The target is 2-amino-4-hydroxy-6-hydroxymethyldihydropteridine diphosphokinase from Pseudoxanthomonas.

Target sequence: MSEREAAHYLLLLGSAREDAALRVAQARDGLSSLGQIVAVSEVVSGPSVSPGDPHVYANQALRLASPLARDDLNLALKQLEYQLGRRPGDASCAIDIDLAREYDDAGALRWENPAKLAHRLFLDLAAQVQPERA

Starting nanobody, numbered sequentially along the chain: QVQLQESGGGLVQAGGSLRLSCAASGTVFSNDPRGWYRQAPGKERELVAGIFGGDDDDYADSVKSRFTISRDNAKNTVYLQMNSLKPEDTAVYYCAAIAMGGTFSMYWGQGTQVTVSS

Structure prediction before any mutation:
């Protein structure tokens, strides 16, 4: 039985806690159980992109090669967020791991969630980790 | 070794209800994600409902408010309550588990047919 060819996924990691860079690093470590991290962006600290949110975030993008289908990966990502301390109603974001794009094995964009990429910050981070043009 | 067995499928009239069950045996992952998927003839398998974390859930738009996922950890069983069924819900329904300890593994049941007549 052959395994499904791995797809590449663009993930956006973020945390608004005092130890945000450590929490983003812990999320990267947890993602190794779901696939192979093949590229990471710089980590950028700055104000929230959401109006009215007073928190400072650390944000990073990465590309994960995974045999999980997109919906399966998204379910696993929500579980990982929970394992890393995310809880409904928290005043500040312990960790977000957002699925923003899927690329095929040739590097072509198969799917994206434009709402996750609406701000220049995330477009810039995504550009650092996107596959080379096919 | 994880084994998943679906039950509860069958024929039902539109507007009716069914409850699917998915019993797990072998290595138990009470906090790992479980999902219900379906595959209609000629279509790709799609995630219908997922349960994760402290019993948080998520649903496909096409089944929101009509379907409810739940689990009973004492029985190693996940349920899908399907209400207000429509003919377009006709499919083979599969349960799945994603084991997230160490390297991940994906486990599937053999499926149970749900047929909704008009």
């Amino acid at each position: 039985m052959s395994e499904r060819e791995a797809a590449h996924y663009l993930l956006l990691l973020g945390s608004a806690r005092e130890d945000a860079a450590l929490r983003v690093a812990q999320a990267r470590d947890g993602l190794s159980s779901l696939g192979q991290i093949v590229a990471v962006s710089e980590v950028v600290s700055g104000p929230s992109v959401s109006p009215g949110d007073p928190h400072v975030y650390a944000n990073q993008a990465l590309r994960l090669a995974s045999p999980l289908a997109r919906d399966d990966l998204n379910l696993a990502l929500k579980q990982l967020e929970y394992q890393l301390g995310r809880r409904p109603g928290d005043a500040s974001c312990a960790i977000d791991i957002d699925l923003a794009r899927e690329y095929d094995d040739a590097g072509a964009l198969r799917w994206e969630n434009p709402a996750k990429l609406a701000h220049r910050l995330f477009l810039d981070l995504a550009a650092q980790v996107q596959p080379e043009r096919a | 070794q994880v084994q998943l067995q679906e039950s509860g499928g069958g024929l039902v009239q539109a507007g009716g209800s069914l409850r699917l069950s998915c019993a797990a045996s072998g290595t138990v992952f009470s906090n790992d994600p479980r999902g219900w998927y379906r595959q209609a003839p000629g279509k790709e398998r799609e995630l219908v409902a997922g349960i994760f974390g402290g019993d948080d859930d998520d649903y496909a738009d096409s089944v929101k408010s009509r379907f409810t996922i739940s689990r009973d950890n004492a029985k190693n069983t996940v349920y899908l309550q399907m209400n207000s069924l429509k003919p377009e819900d006709t499919a083979v329904y599969y349960c799945a588990a994603i084991a997230m300890g160490g390297t991940f593994s994906m486990y599937w049941g053999q499926g149970t047919q749900v047929t909704v007549s008009s």

All structures and binding effects here are computed, and it would take experiments to confirm them.

Problem: The nanobody's Gly53, in CDR2, makes a backbone hydrogen bond to the target's Gln79. What does the swap G53T do to the starting baseline?

Solution: Predicted affinity falls sharply, and the candidate has no reliable binding pose. Threonine branches right beside the backbone, so it may crowd the target or disfavor the loop shape that presents the hydrogen bond. Gly53 stays.

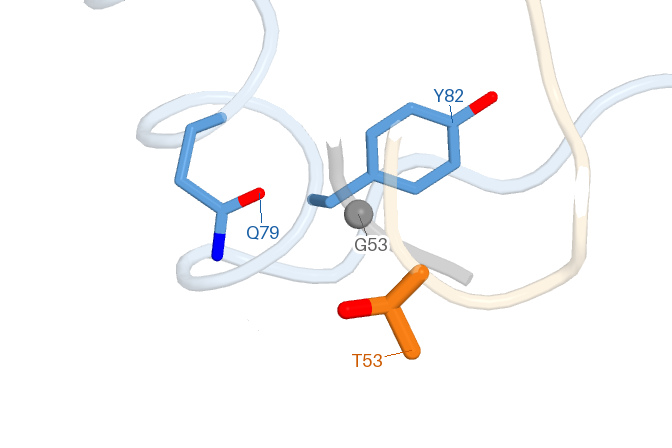
G53T near the target's Gln79 and Tyr82, with the old residue in gray, the new side chain in orange and target residues in blue. Only one of the repeated predictions is pictured each time, with dashes for its possible hydrogen bonds; a bond that most other predictions lack is treated as absent in the text.

Problem: In CDR3, Ile98 rests against the target's Asp72. How does I98P compare with the baseline?

Solution: Predicted affinity is essentially unchanged, and the swap is not kept. The nanobody shifts, bringing Pro98 against the target's Leu75 and Gln79. Its Pro33, Met100 and Phe104 gain contact with the target's Lys78, Gln83 and Ala76, respectively, but Asn31 loses its hydrogen bond and Tyr37 and Phe52 lose some packing. The gains and losses appear to cancel.

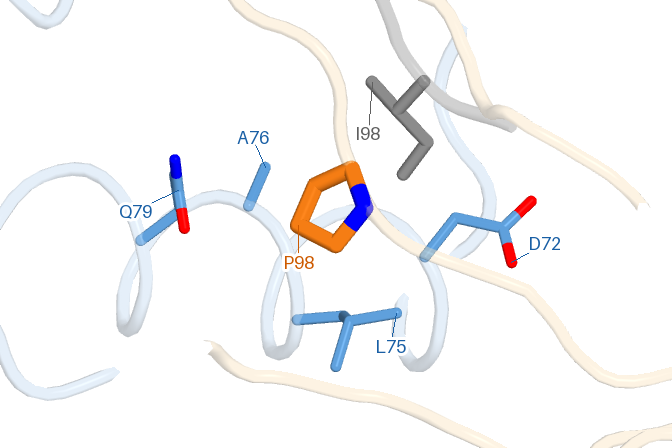
I98P with the target's Asp72, Leu75, Ala76 and Gln79.

Problem: Phe52 in CDR2 lies across the target's helical residues Leu75, Lys78 and Gln79. What follows from F52L?

Solution: The result is a large fall in predicted affinity, with no dependable pose. Leucine is also hydrophobic, so that property alone seems insufficient here. Its forked shape may fit poorly where the flat ring lay. The baseline stands.

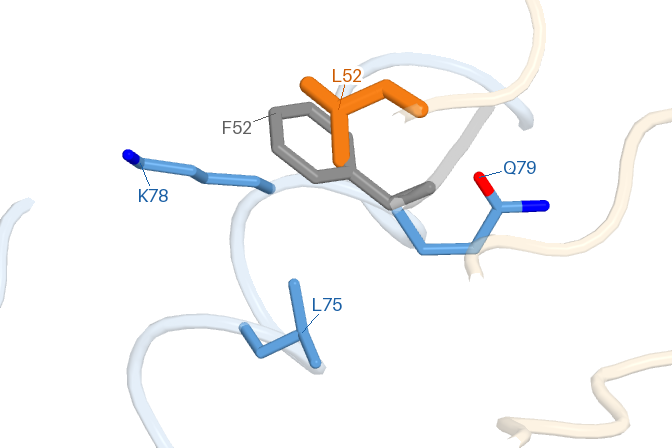
F52L beside the target's Leu75, Lys78 and Gln79.

Problem: Asn31 in CDR1 hydrogen-bonds through its backbone to the target's Gln79. How does a candidate with N31I fare?

Solution: Predicted affinity falls steeply, and the complex cannot be modelled with confidence. Isoleucine has the same backbone groups, so the trouble may be a bulky, nonpolar side chain in a place suited to a small polar one. Asn31 remains.

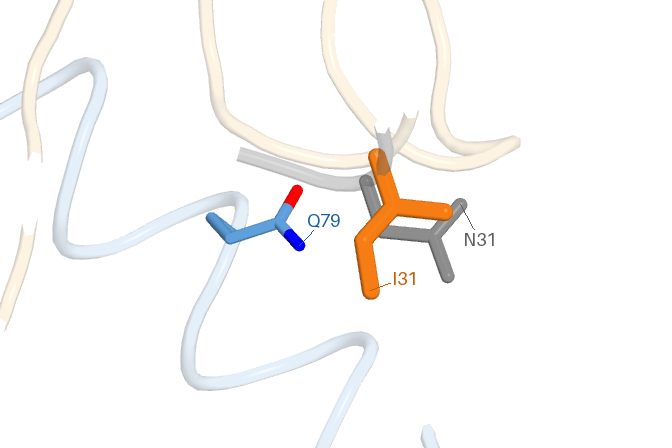
N31I laid onto the earlier design's pose, near the target's Gln79.

Problem: The nanobody's Phe52 still contacts the target's Leu75, Lys78 and Gln79. What is the effect of F52T?

Solution: Predicted affinity rises, and this candidate becomes the baseline. Thr52 keeps contact with Lys78 and Gln79 but leaves Leu75. The nanobody's Asp58 exchanges its salt bridge to Lys78 for a hydrogen bond to the target's Asn74, while its Phe104 and Met106 lose contact with the target's Pro67 and Asp72, respectively. The contacts alone do not explain the gain, though a compact, partly polar side chain may sit more easily against lysine and glutamine than phenylalanine or leucine does.

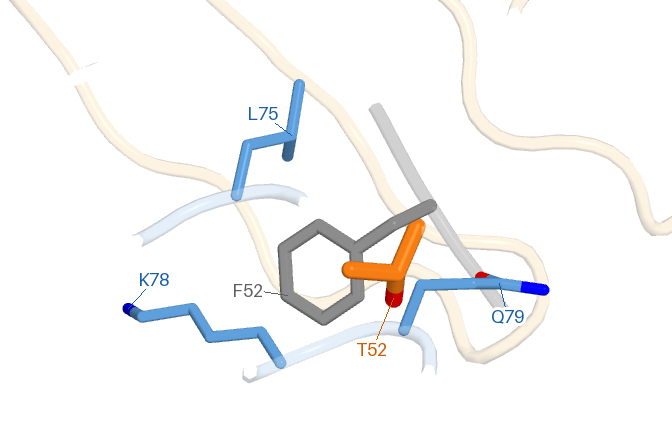
F52T alongside the target's Leu75, Lys78 and Gln79.

Problem: Gly50 in CDR2 only grazes the target's Leu75. What happens with G50W?

Solution: Predicted affinity falls far below the baseline, and no credible pose emerges. The gap beside this glycine is probably too small for an indole ring. The swap is dropped.

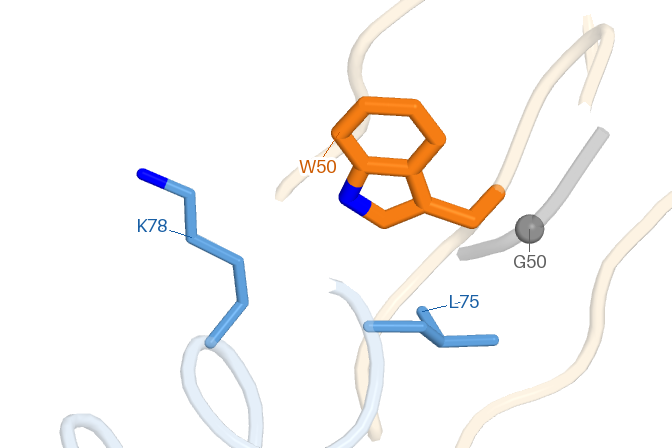
G50W near the target's Leu75 and Lys78.

Problem: Ile51, also in CDR2, has only marginal contact with the target's Leu75. What does I51A do?

Solution: There is a large fall in predicted affinity, and the candidate's placement is uncertain. In nanobodies this isoleucine usually points inward and supports CDR2, so shortening it may loosen the loop. Ile51 is retained.

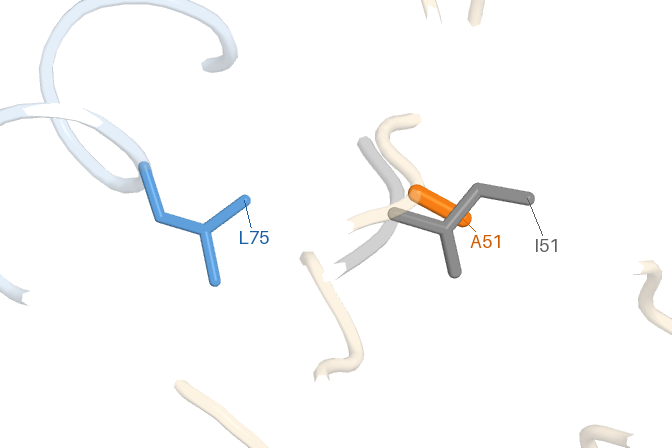
I51A with the target's Leu75.

Problem: Asp57 in CDR2 just brushes the target's Lys78. How does D57L compare?

Solution: Predicted affinity falls, so the baseline holds. Leu57 makes a backbone hydrogen bond to Lys78, but its side chain gains no packing. The swap may give up a useful negative charge near the lysine while leaving a hydrophobic group exposed.

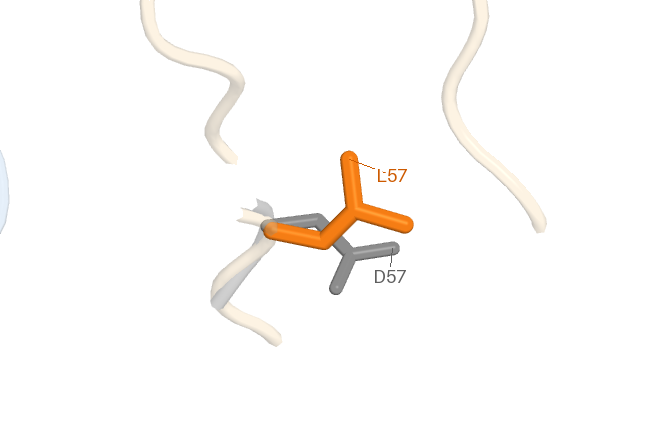
D57L, with no target residue close enough to be drawn.

Problem: In the current baseline, Asp58 of CDR2 hydrogen-bonds to the target's Asn74. What comes of D58L?

Solution: Predicted affinity rises, and the swap joins F52T in the baseline. The hydrogen bond is gone, but Leu58 sits against the target's Asn74, Leu75 and Lys78. Covering Leu75 and the hydrocarbon stem of the lysine is probably worth more than the polar contact, and leucine avoids the cost of stripping water from a charge. Unlike Leu57, this leucine has a surface to lie on.

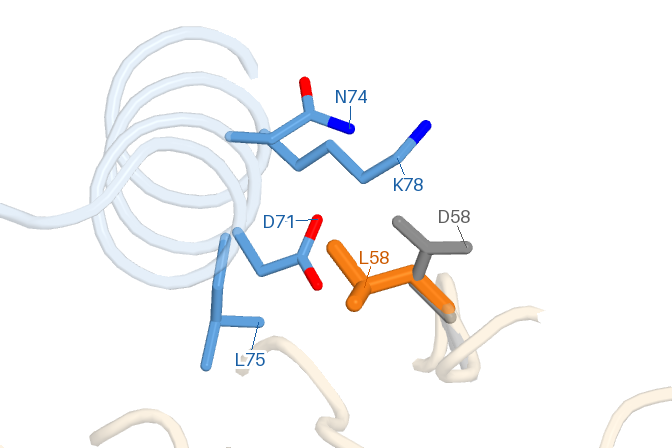
D58L among the target's Asp71, Asn74, Leu75 and Lys78.

Problem: The nanobody's Thr52 touches the target's Lys78 and Gln79. Where does T52Q leave the design?

Solution: Predicted affinity falls, and Thr52 stays. Gln52 reaches Leu75 as well as Lys78 and Gln79, and the nanobody's Asp55, Phe104 and Met106 pick up the target's Pro88, Pro67 and Asp72, respectively. However, Leu58 loses Lys78, and Phe104 loses the target's Ala76. Several of these contacts recall the Phe52 design, suggesting that a longer side chain seats the nanobody less favorably.

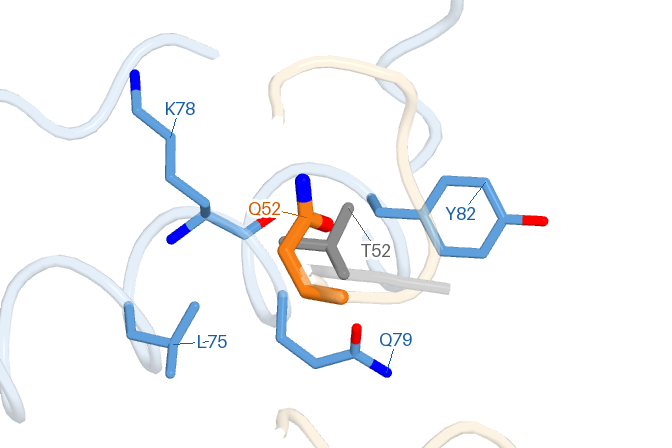
T52Q with the target's Leu75, Lys78, Gln79 and Tyr82.

Problem: The backbone of the nanobody's Gly53 is hydrogen-bonded to the target's Gln79. What does G53Q change?

Solution: Predicted affinity falls, and the swap is set aside. Gln53 keeps the backbone bond, adds a side-chain hydrogen bond to Gln79 and leans on the target's Tyr82, so the contacts do not account for the decline. Since threonine also scores below glycine, the loop may need a backbone conformation that glycine adopts most easily.

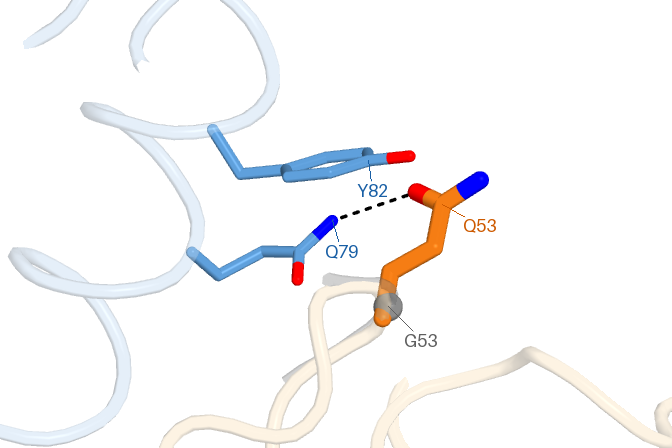
G53Q next to the target's Gln79 and Tyr82.

Problem: The nanobody's Ile51 still only skims the target's Leu75. How does I51A fare on a baseline that now includes Leu58?

Solution: Once again predicted affinity falls sharply, and Ile51 stays. This time there is a pose, in which Ala51 skims Leu75 just as isoleucine does. A large loss with unchanged contacts supports the idea that Ile51 serves the nanobody's own structure.

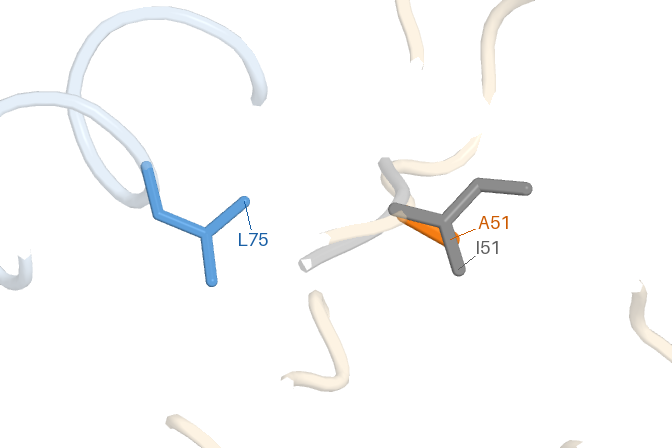
I51A beside the target's Leu75.

Problem: Gly54 in CDR2 makes faint contact with the target's Tyr82. What is the result of G54R?

Solution: Predicted affinity falls a long way, and no binding arrangement can be trusted. Arginine can stack on aromatic rings, but here replacing glycine may strain the CDR2 turn. The baseline is unchanged.

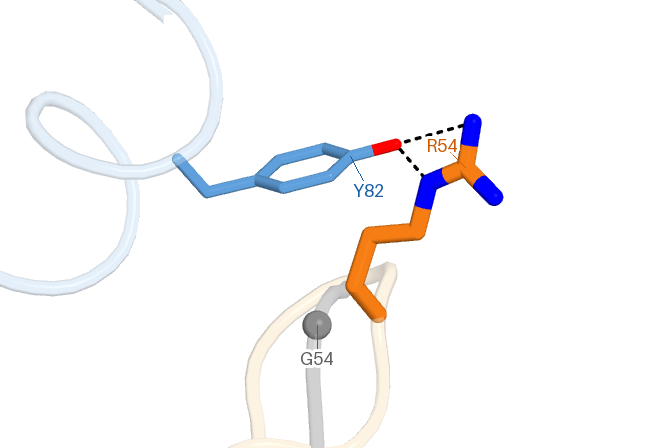
G54R near the target's Tyr82.

Problem: The nanobody's Gly50 sits at the edge of contact with the target's Leu75. How does G50F perform?

Solution: The candidate shows a steep fall in predicted affinity and lacks a reliable pose. Phenylalanine behaves like tryptophan, reinforcing the inference that there is no room for an aromatic ring. Gly50 is kept.

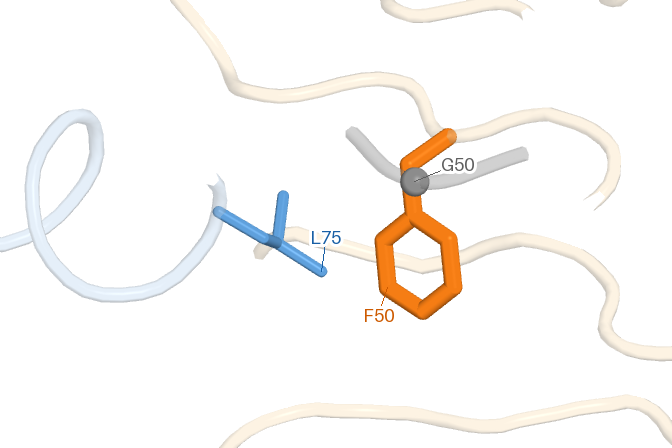
G50F with the target's Leu75.

Problem: The nanobody's Gly54 lies just within reach of the target's Tyr82. What does G54H bring?

Solution: Predicted affinity falls, though less than with arginine, and the swap is not adopted. His54 both rests on Tyr82 and hydrogen-bonds to it. The nanobody's Phe104 gains a backbone-to-backbone hydrogen bond with the target's Ser33 but loses contact with Ala76. The new interactions may only partly repay the cost of removing glycine from the turn.

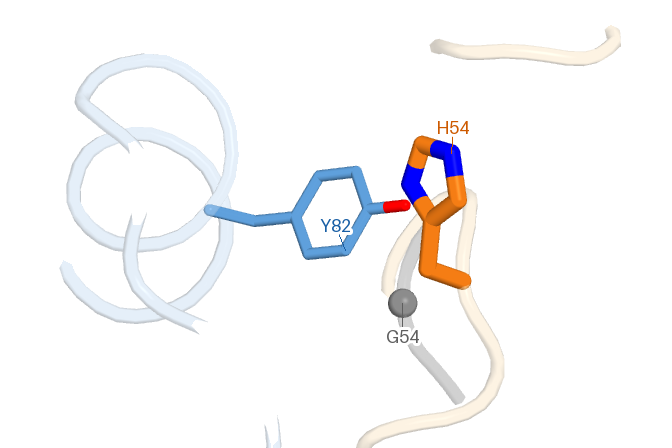
G54H alongside the target's Tyr82.

Problem: The nanobody's Asn31 holds the target's Gln79 through a backbone hydrogen bond. What happens with N31T?

Solution: Predicted affinity holds about level, so the baseline keeps Asn31. Thr31 preserves the bond and adds contact with the target's Tyr82. Threonine and isoleucine both branch next to the backbone, so their different outcomes suggest that small size or polarity matters here, although they are tried on different baselines.

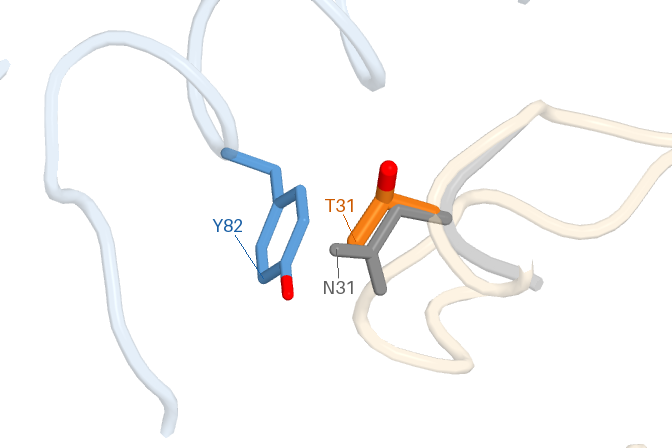
N31T near the target's Tyr82.

Problem: The nanobody's Gly54 has only a glancing contact with the target's Tyr82. How does G54N compare with the baseline?

Solution: Predicted affinity falls heavily, and Gly54 remains. Asn54 lies against Tyr82, but the nanobody's Leu58 loses the target's Asn74, and its Phe104 loses Ala76. Asparagine can often stand in for glycine in turns, yet it joins arginine and histidine in doing worse, perhaps because a side chain here disturbs how the loop meets the target.

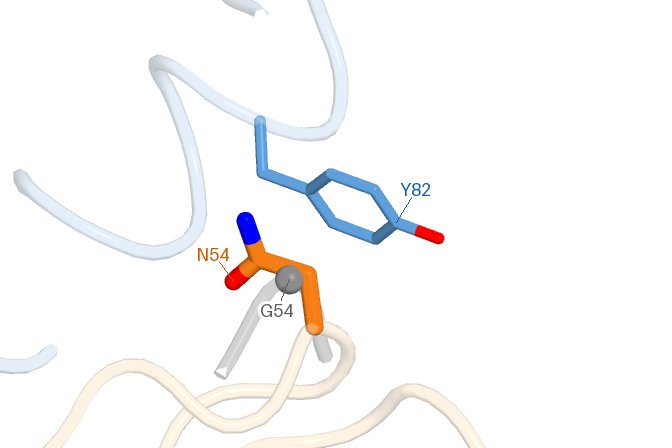
G54N beside the target's Tyr82.

Problem: Pro33 in CDR1 rests on the target's Gln79. What is the effect of P33I?

Solution: Predicted affinity rises, and the swap enters the baseline. Ile33 contacts both Gln79 and Leu75, while the nanobody's Met100 gains packing with the target's Leu80 and a backbone hydrogen bond to Gln83. Isoleucine probably covers the hydrophobic surface around Leu75 more fully and lets CDR3 settle closer to the helix.

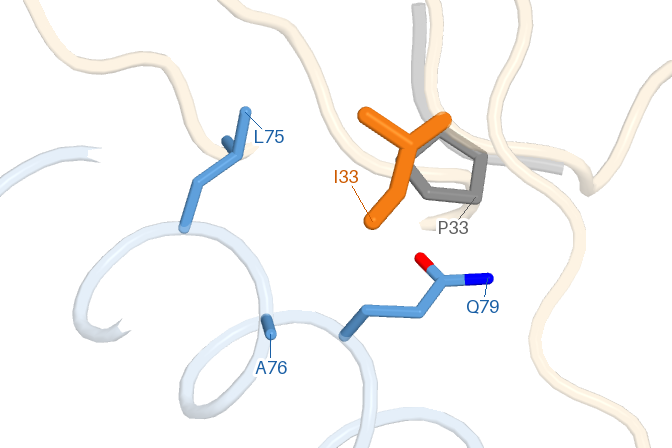
P33I with the target's Leu75, Ala76 and Gln79.

The best design overall carries P33I/F52T/D58L. Its predicted affinity is far above that of the starting nanobody, and its interface is modelled with confidence.

Final sequence: QVQLQESGGGLVQAGGSLRLSCAASGTVFSNDIRGWYRQAPGKERELVAGITGGDDDLYADSVKSRFTISRDNAKNTVYLQMNSLKPEDTAVYYCAAIAMGGTFSMYWGQGTQVTVSS

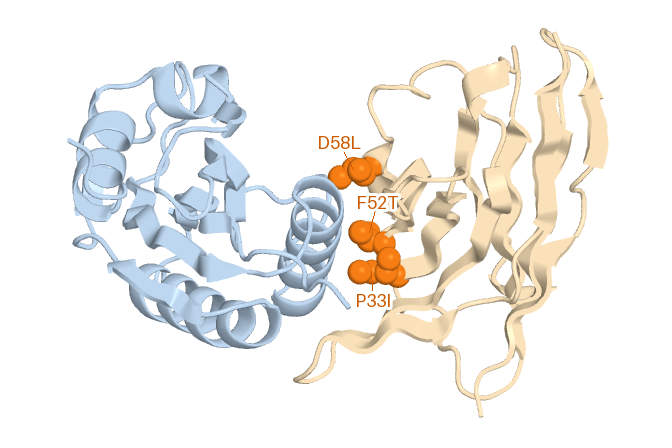
The whole final complex, with the target in pale blue, the nanobody in pale orange and the side chains that differ from the start as orange spheres.

The predictions favor a binder that covers the target's helix from Asp71 to Gln83, centered on Leu75 and Gln79. Aliphatic side chains suit binder positions 33 and 58: Ile33 meets Leu75 and Gln79, and Leu58 spans Asp71, Asn74, Leu75 and Lys78. At position 52, compact threonine is preferred against Lys78 and Gln79. Binder positions 31 and 53 make backbone hydrogen bonds to Gln79, with a small polar residue favored at 31 and glycine at 53.

Other modelled contacts come from residues that no candidate varies, so their best side chains remain open. In the binder's CDR3, Met100 lies against the target's Leu34, Ala76, Gln79 and Leu80 and bonds through its backbone to Gln83, while Phe104 covers Leu34 and Leu68. In the framework, Tyr37 hydrogen-bonds to the target's Asp72, Leu47 contacts Asp71 and Leu75, and Glu44 forms a salt bridge with Arg4.

On the binder, the predictions argue against aromatic rings at 50, shortening Ile51, leucine or glutamine at 52, isoleucine at 31, leucine at 57, and replacing Gly53 or Gly54. Extra contact with the target's Tyr82 brings no predicted gain in any candidate. What the predictions favor is closer hydrophobic packing around the target's Leu75, with the glycines and inner support of CDR2 left intact.